Client: How does a nanobody grip a site where greasy side chains sit among charged ones? The target is an HTH HARE-type domain-containing protein from a Leptospiraceae bacterium.

Target sequence: MKVEHKKTLRQRYIKTAILEILKKETNPLAPKEVYEKIISEGLYNFKAKNPISLISTELRSYCKGVNTSTSKEPKLFEMVDGKYRVLS

Starting nanobody: DVQLVESGGGSVQAGGSLRLSCAASGKTDYIQVMGWFRQAPGKEREGVAAGLRILGRTYYADSVKGRFTVSLDNAENTVYLQMNSLKPEDTALYYCAAVDDIPSDPVDPKYYDYWGQGTQVTVSS

In silico complex, binder last:
């Protein structure tokens, strides 16, 4: 039996917690799915009432081709059919 | 809490090559970006090259594109700068820097929190 000692540290920023989830995914994820995996792996301690909304805003802000008032650089994500993956 | 130690500086003729190394120690697990900066006498510190740990992306100042290559060894917490086709205007004190975030401009020194002491590169004609 092969044992992997992979432990991703708690992230200081929402965007890097999202990146840690998405970089190991083969399929795009919705914001709720990203939230569930962040919580499952203990990657970020959300203090807001609606952490899925924070994740959604972060995803949109750093998403290629999605221009919002909160657009930020560098672009980290791309959207595929309403779900997100790491921008290659 | 993070210490950066540069090495590999020296003197070289124009057209030559040098390879810089920077080893990080301490609380390095949160570092997202490592980069190289330089300062020549009488000039402001400027960005040279940077590497993003998570995605393996690299960024370069226009003046060094095609001549310099930054690379990261995440297992050794080390960043390298391969400098080819060196010119006298590359003469500077070269600094390693690191930061726990992904800055909007990875070659802008204002975004970096941790700095090495620098290693001198001198390129003679």
């Amino acid at each position: 039996m092969k044992v992997e000692h992979k432990k991703t540290l708690r992230q200081r920023y929402i965007k890097t917690a999202i990146l840690e989830i998405l970089k190991k995914e083969t399929n795009p994820l919705a914001p709720k799915e990203v939230y569930e995996k962040i919580i499952s792996e203990g990657l970020y301690n959300f203090k807001a009432k609606n952490p899925i909304s924070l994740i959604s805003t972060e995803l949109r802000s750093y998403c290629k081709g999605v221009n919002t008032s909160t657009s930020k650089e560098p672009k980290l994500f791309e959207m595929v059919d309403g779900k997100y993956r790491v921008l290659s | 809490d993070v210490q950066l130690v540069e090495s590999g500086g020296g003197s070289v003729q124009a057209g030559g090559s040098l390879r810089l190394s920077c080893a990080a120690s301490g609380k390095t697990d949160y570092i997202q970006v490592m980069g190289w900066f330089r300062q020549a006498p009488g000039k402001e510190r400027e960005g040279v090259a940077a590497g993003l740990r998570i995605l393996g992306r690299t960024y370069y100042a226009d003046s060094v594109k095609g001549r310099f290559t930054v690379s990261l060894d995440n297992a050794e917490n080390t960043v390298y700068l391969q400098m080819n086709s060196l010119k006298p205007e590359d003469t500077a004190l070269y600094y390693c820097a690191a930061v726990d975030d992904i800055p909007s401009d990875p070659v802008d020194p204002k975004y970096y929190d941790y700095w090495g002491q620098g290693t001198q590169v001198t390129v003679s004609s």

Consultant: It has to cover the hydrocarbon without stranding the charges. Here a target helix presents Leu19 among Lys15, Glu20 and Lys23, with Arg12, Pro74, Leu76 and Val86 also at the site. Numbering is sequential along each chain, not an antibody scheme. Every structure, and every verdict on binding, is computed rather than measured.

Client: Taking the starting design as the current lead, would I54W, L55Y and I102A be expected to raise or lower binding?

Consultant: They are predicted to lower it sharply. In the lead, CDR2 residue Ile54 lies against target Leu19, Glu20 and Lys23, and its neighbor Leu55 against target Leu19 and Val86. In CDR3, Ile102 covers target Pro74 and Leu76. The variant has no reliable pose. Two large rings may crowd the helix while alanine leaves a gap, but the causes cannot be separated.

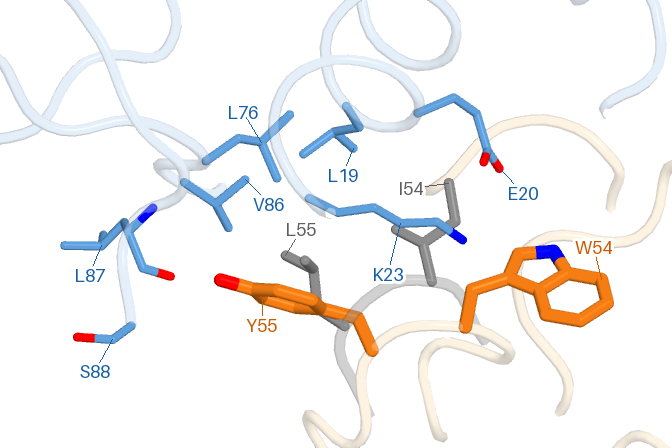
L55Y and I54W laid onto the earlier pose near target Leu19, Lys23 and Val86, with old side chains gray, new ones orange and target residues blue. Only one of the repeated predictions is pictured each time, with dashes for its possible hydrogen bonds; the text goes by what most predictions agree on, which may be fewer bonds.

Client: Is D100I with S104I a gain or a loss?

Consultant: Seemingly a large loss. In CDR3, Asp100 forms a salt bridge with target Arg12, and Ser104 rests against target Glu73. Isoleucine offers neither charge a polar partner, which may be why no convincing complex emerges.

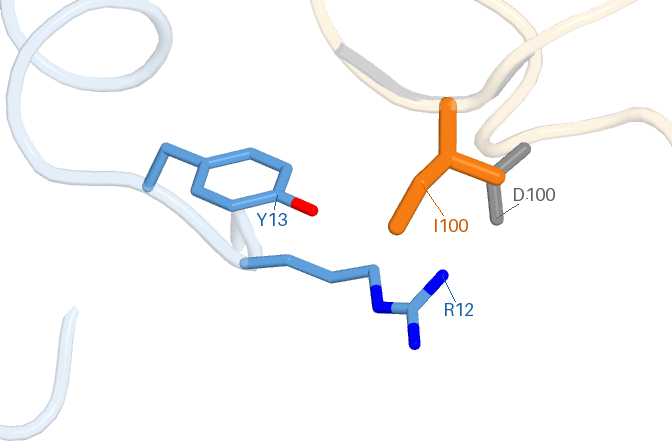
D100I laid onto the earlier pose beside target Arg12 and Tyr13.

Client: What is the impact of I54F with S104H?

Consultant: Predicted binding strength decreases. Binder Phe54 only grazes target Lys23, where isoleucine touched three helix residues, while His104 still meets target Glu73. Binder Tyr30 also leaves target Arg12, and Leu55 leaves target Val86. The flat ring seems a poor fit, though histidine may share the blame.

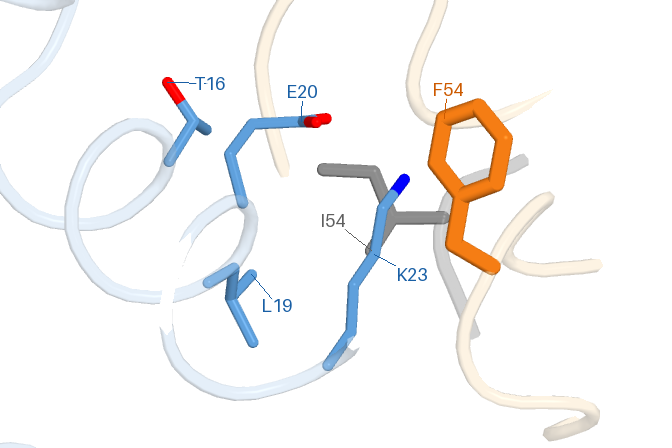
I54F beside target Thr16, Leu19, Glu20 and Lys23.

Client: Does I54F with D101E strengthen predicted binding?

Consultant: No, predicted binding gets much weaker. Binder Asp101, in CDR3, touches target Tyr13 and pairs with target Lys15. Glutamate keeps the charge but carries it farther out. With no trustworthy pose, I cannot tell whether that reach or the phenylalanine does more harm.

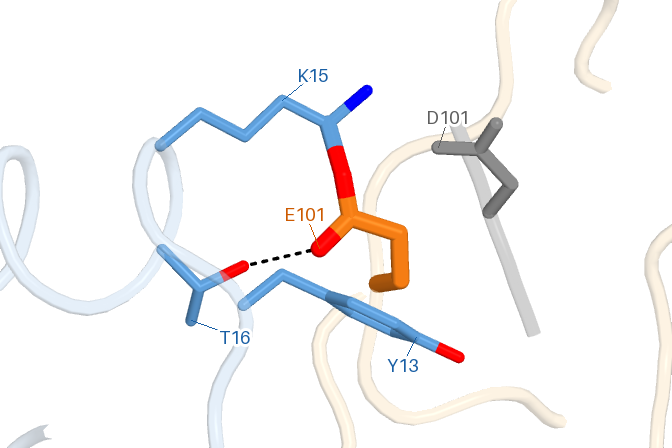
D101E near target Tyr13, Lys15 and Thr16.

Client: Are I54L, L55N and R57N expected to strengthen binding?

Consultant: No, they are predicted to weaken it greatly. Binder Arg57, in CDR2, hydrogen bonds to the backbone of target Lys75 and Leu87. Asparagine may be too short for that, and at 55 it puts a polar amide where leucine met target Leu19 and Val86. That is inference, since the variant finds no dependable placement.

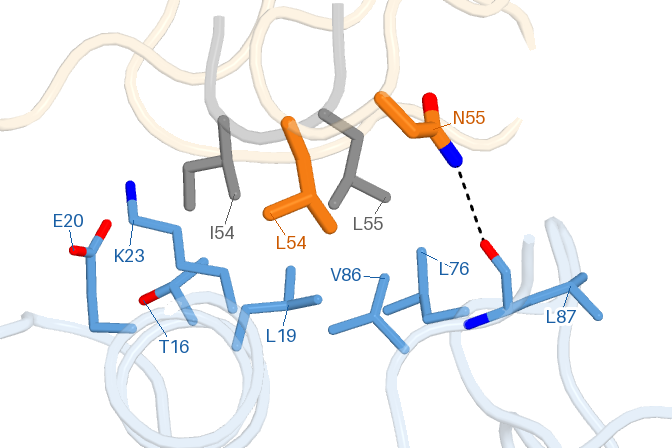
I54L and L55N near target Leu19, Lys23 and Val86.

Client: Is it correct that Y30S, D101H and I102F together outperform the current lead?

Consultant: Incorrect; the variant is predicted to underperform badly. Serine removes the CDR1 ring lying on target Arg12, histidine gives up the charge paired with target Lys15, and phenylalanine adds bulk by target Pro74 and Leu76. No credible pose remains to show which matters.

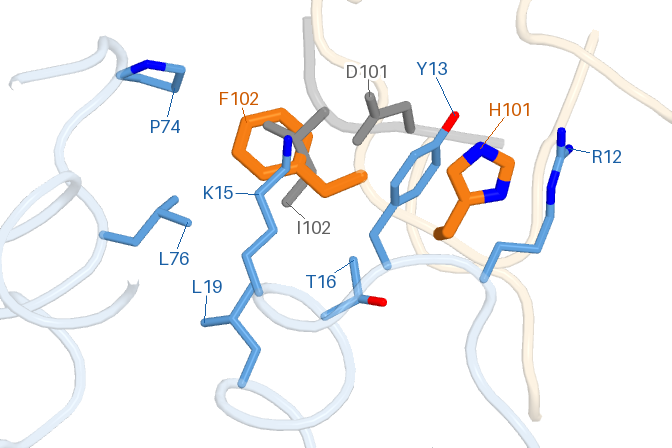
I102F and D101H near target Tyr13, Lys15, Pro74 and Leu76.

Client: Would Y30R be expected to raise or lower binding?

Consultant: It is predicted to raise it, so this variant becomes the current lead. Tyrosine lay on target Arg12, whereas the long arginine hydrogen bonds to the backbone of target Arg10. Binder Leu55 also picks up target Leu76. The new contacts apparently outweigh two losses: binder Asp29 leaves target Leu9, and the bridge from Asp100 to target Arg12 opens.

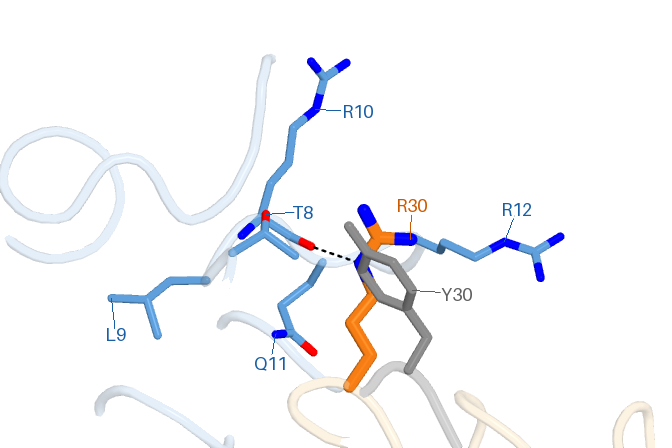
Y30R beside target Leu9, Arg10 and Arg12.

Client: Is Q32D with L55V a gain or a loss?

Consultant: Seemingly a large gain, and both substitutions join the lead. In CDR1, Gln32 rested on target Thr16, which aspartate only brushes, along with Tyr13. Binder Val55 keeps target Leu19 and Val86 but trades Leu76 for Lys23.

The pose shifts too. Binder Ile54 gains target Thr16 and a backbone hydrogen bond with Lys23, Asp29 regains target Leu9, and Arg57 releases target Lys75. Shorter side chains may let CDR2 settle against the helix, though neither substitution can be credited alone.

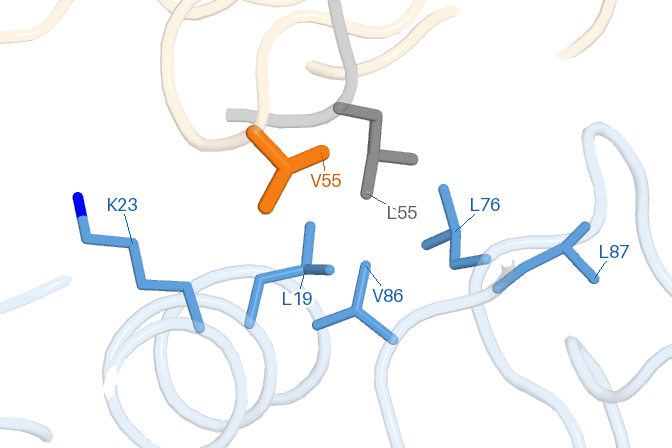
L55V among target Leu19, Lys23, Leu76 and Val86.

Client: What is the impact of Y59R with D101K?

Consultant: Predicted binding strength decreases steeply. Binder Tyr59, in CDR2, lies on target Pro74, a favorable pairing of rings that arginine gives up. Lysine at 101 turns the partner of target Lys15 into a like charge. Either could explain why the complex is no longer modelled reliably.

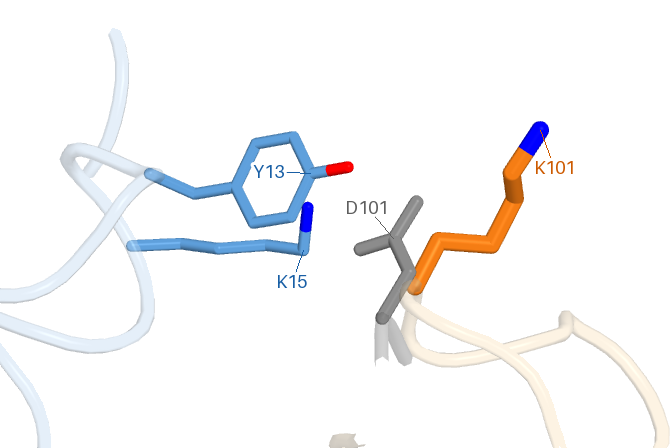
D101K near target Tyr13 and Lys15.

Client: Do R57F, D100E and D101H strengthen predicted binding?

Consultant: Yes, predicted binding strengthens, and all three carry forward. Binder Arg57 touched target Leu87 and bonded to its backbone and that of Ser88; phenylalanine instead covers target Leu76, Val86 and Leu87, a natural patch for a hydrophobic ring. Glu100 keeps the salt bridge to target Arg12, which the lead had recovered, and adds a backbone hydrogen bond with it.

Binder His101 stays on target Tyr13 without the Lys15 bridge, so that bridge looks dispensable here. Meanwhile Arg30 loses its bond to target Arg10, and Ile102 leaves target Lys15 and Leu76.

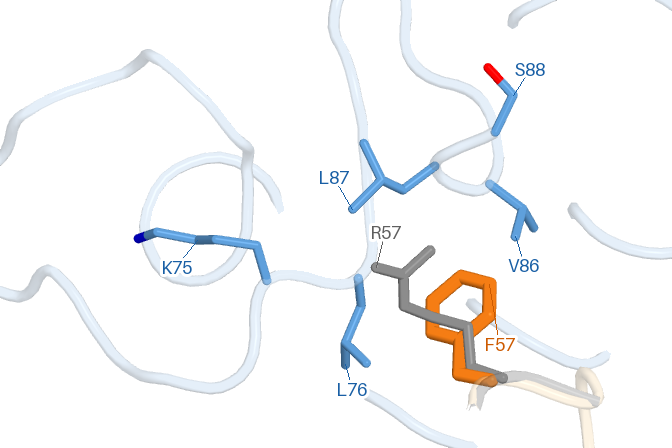
R57F beside target Leu76, Val86 and Leu87.

Client: Are I54L, V55L and I102F expected to strengthen binding?

Consultant: No, they are predicted to weaken it severely. Binder Ile54 and Val55 share target Leu19, and Ile102 now spans target Thr16 and Pro74. All three positions stay hydrophobic, yet no convincing pose survives. That suggests shape matters as well as greasiness, since each replacement loses the branch next to the backbone.

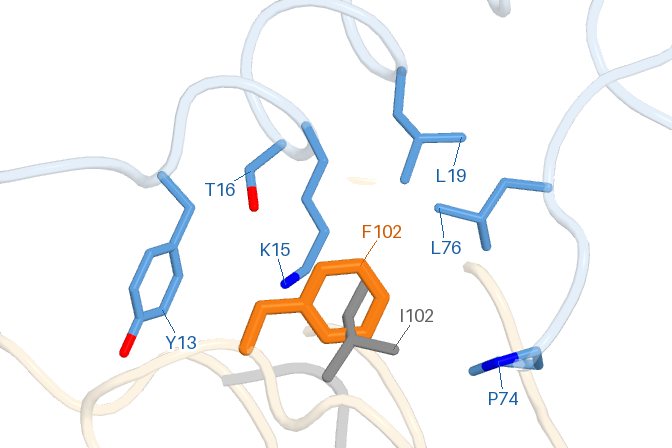
I102F near target Thr16, Pro74 and Leu76.

Client: Is it correct that R30T, I102L and S104T outperform the current lead?

Consultant: Incorrect; they are expected to underperform by a wide margin. Binder Arg30 lay against target Arg12 despite their like charges, and threonine hardly reaches it. Leu102 keeps target Pro74 and swaps Thr16 for a backbone hydrogen bond with Lys15. Position 104 remains marginal.

Binder Asp32 gains a hydrogen bond to target Thr16, and Pro106 meets target Pro74. However, the backbone bonds from Ile54 to target Lys23 and Glu100 to target Arg12 disappear, and Val55 leaves Lys23, so the helix grip seems to loosen.

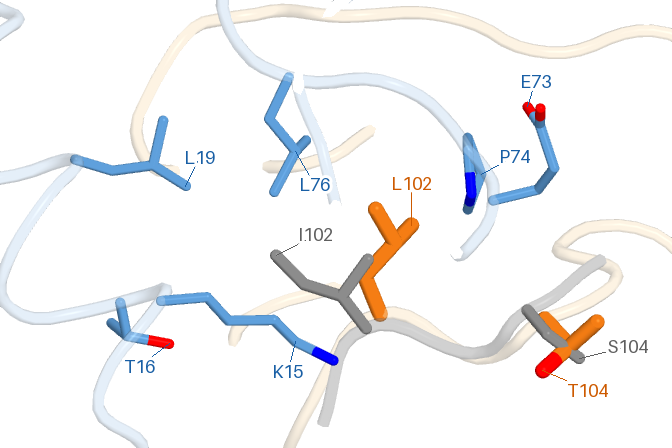
I102L and S104T near target Lys15, Glu73 and Pro74.

Client: Would R30K, D32P and S104D be expected to raise or lower binding?

Consultant: They are predicted to lower it considerably. Neither binder Lys30 nor Pro32 holds a lasting contact, so positive charge alone may not replace arginine, though proline could also distort CDR1. Asp104 merely skims the target, including the like-charged Glu73. Binder Ile102 and Pro106 gain the same contacts as in the previous step, but Ile102 leaves target Thr16 and the same two backbone bonds break.

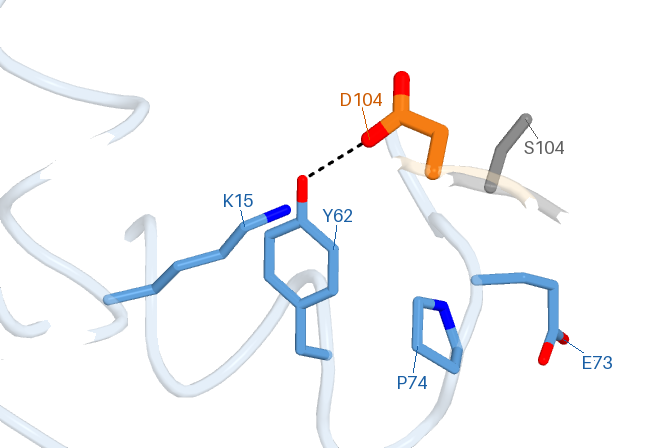
S104D near target Lys15, Tyr62, Glu73 and Pro74.

Client: Is E100D a gain or a loss?

Consultant: Seemingly neither; a wash, so the lead keeps glutamate. Aspartate retains the salt bridge to target Arg12 without the backbone hydrogen bond. That bond therefore seems to add little by itself, and the earlier predicted gain more likely came from R57F, D101H or both.

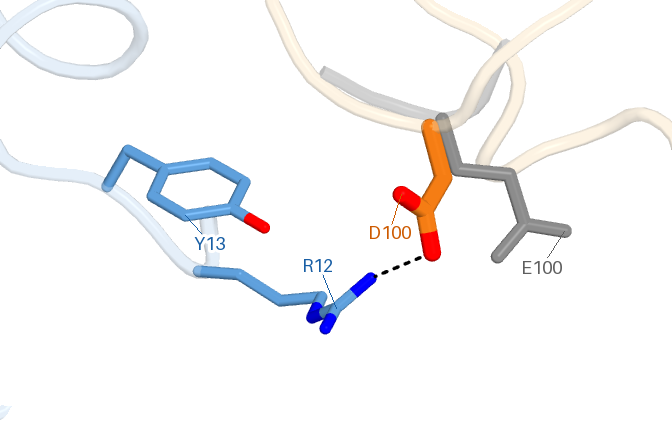
E100D beside target Arg12 and Tyr13.

Client: What is the impact of S104A?

Consultant: Predicted binding strength is essentially unaffected, and serine stays. Both side chains only brush target Glu73 and Pro74, so the hydroxyl appears to contribute little at this edge.

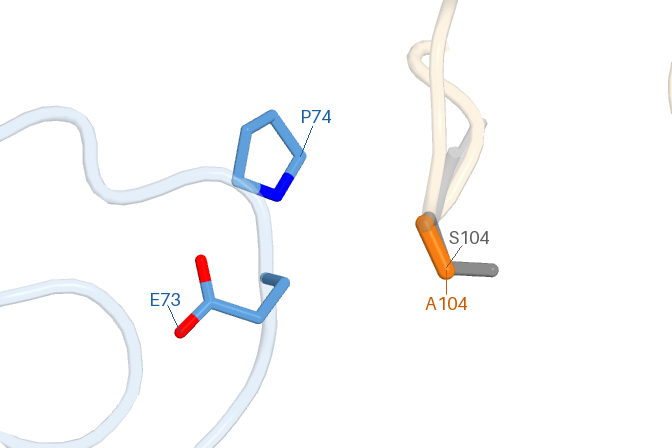
S104A beside target Glu73 and Pro74.

Client: Does I54P strengthen predicted binding?

Consultant: No, predicted binding gets far weaker. Binder Ile54 covers target Thr16, Leu19 and Glu20, and its backbone bonds with target Lys23. Proline keeps no stable contact, the pose shifts, and Glu100 loses its backbone bond with target Arg12. Proline shortens the side chain and constrains the loop, and as a lone substitution it marks 54 as a likely anchor.

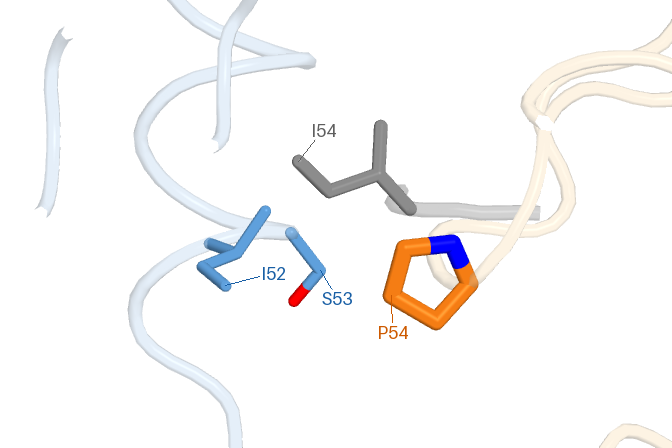
I54P, with the old binder laid onto the new pose, near target Ile52 and Ser53.

Client: Is I54L with F57W expected to strengthen binding?

Consultant: No, it is predicted to weaken it substantially. Binder Leu54 keeps target Thr16, Leu19 and the Lys23 bond but loses Glu20, while Val55 slips off target Leu19. Trp57 covers the same three residues as phenylalanine. Binder Arg30 and Ile102 even gain hydrogen bonds with target Arg10 and Lys15, so the contacts do not fully explain so large a drop.

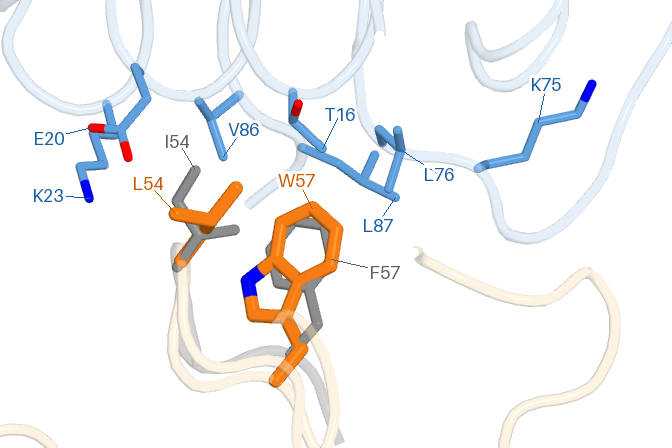
I54L and F57W near target Thr16, Glu20, Leu76 and Val86.

Client: Which design comes out best?

Consultant: The one carrying Y30R, Q32D, L55V, R57F, D100E and D101H. It is predicted to bind far better than the start, with a confidently modelled interface.

Final sequence: DVQLVESGGGSVQAGGSLRLSCAASGKTDRIDVMGWFRQAPGKEREGVAAGLRIVGFTYYADSVKGRFTVSLDNAENTVYLQMNSLKPEDTALYYCAAVEHIPSDPVDPKYYDYWGQGTQVTVSS

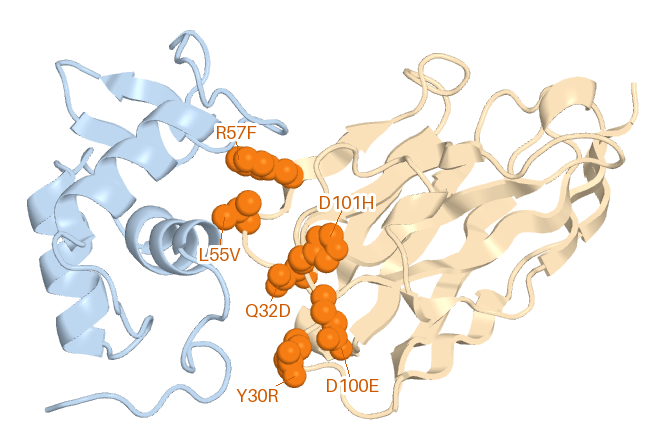
The whole final complex, with the target pale blue, the binder pale orange and side chains that differ from the start as orange spheres.

Client: What does this target want from a binder?

Consultant: The predictions favor compact, branched hydrophobic residues against the target helix at Thr16, Leu19, Glu20 and Lys23, supplied by binder Ile54 and Val55. They favor phenylalanine at 57 over target Leu76, Val86 and Leu87, with Tyr59 and Ile102 on target Pro74. Around target Arg12 and Tyr13, they favor either acid at binder 100 and arginine at 30, and they accommodate His101. Binder Asp32 and Ser104 touch only lightly, and alanine serves equally at 104.

They argue against proline at binder 54. More tentatively, because these substitutions came in groups, they also disfavor leucine or aromatic rings at 54, replacing Ile102, removing the acid at 100, and placing lysine at 101 opposite target Lys15.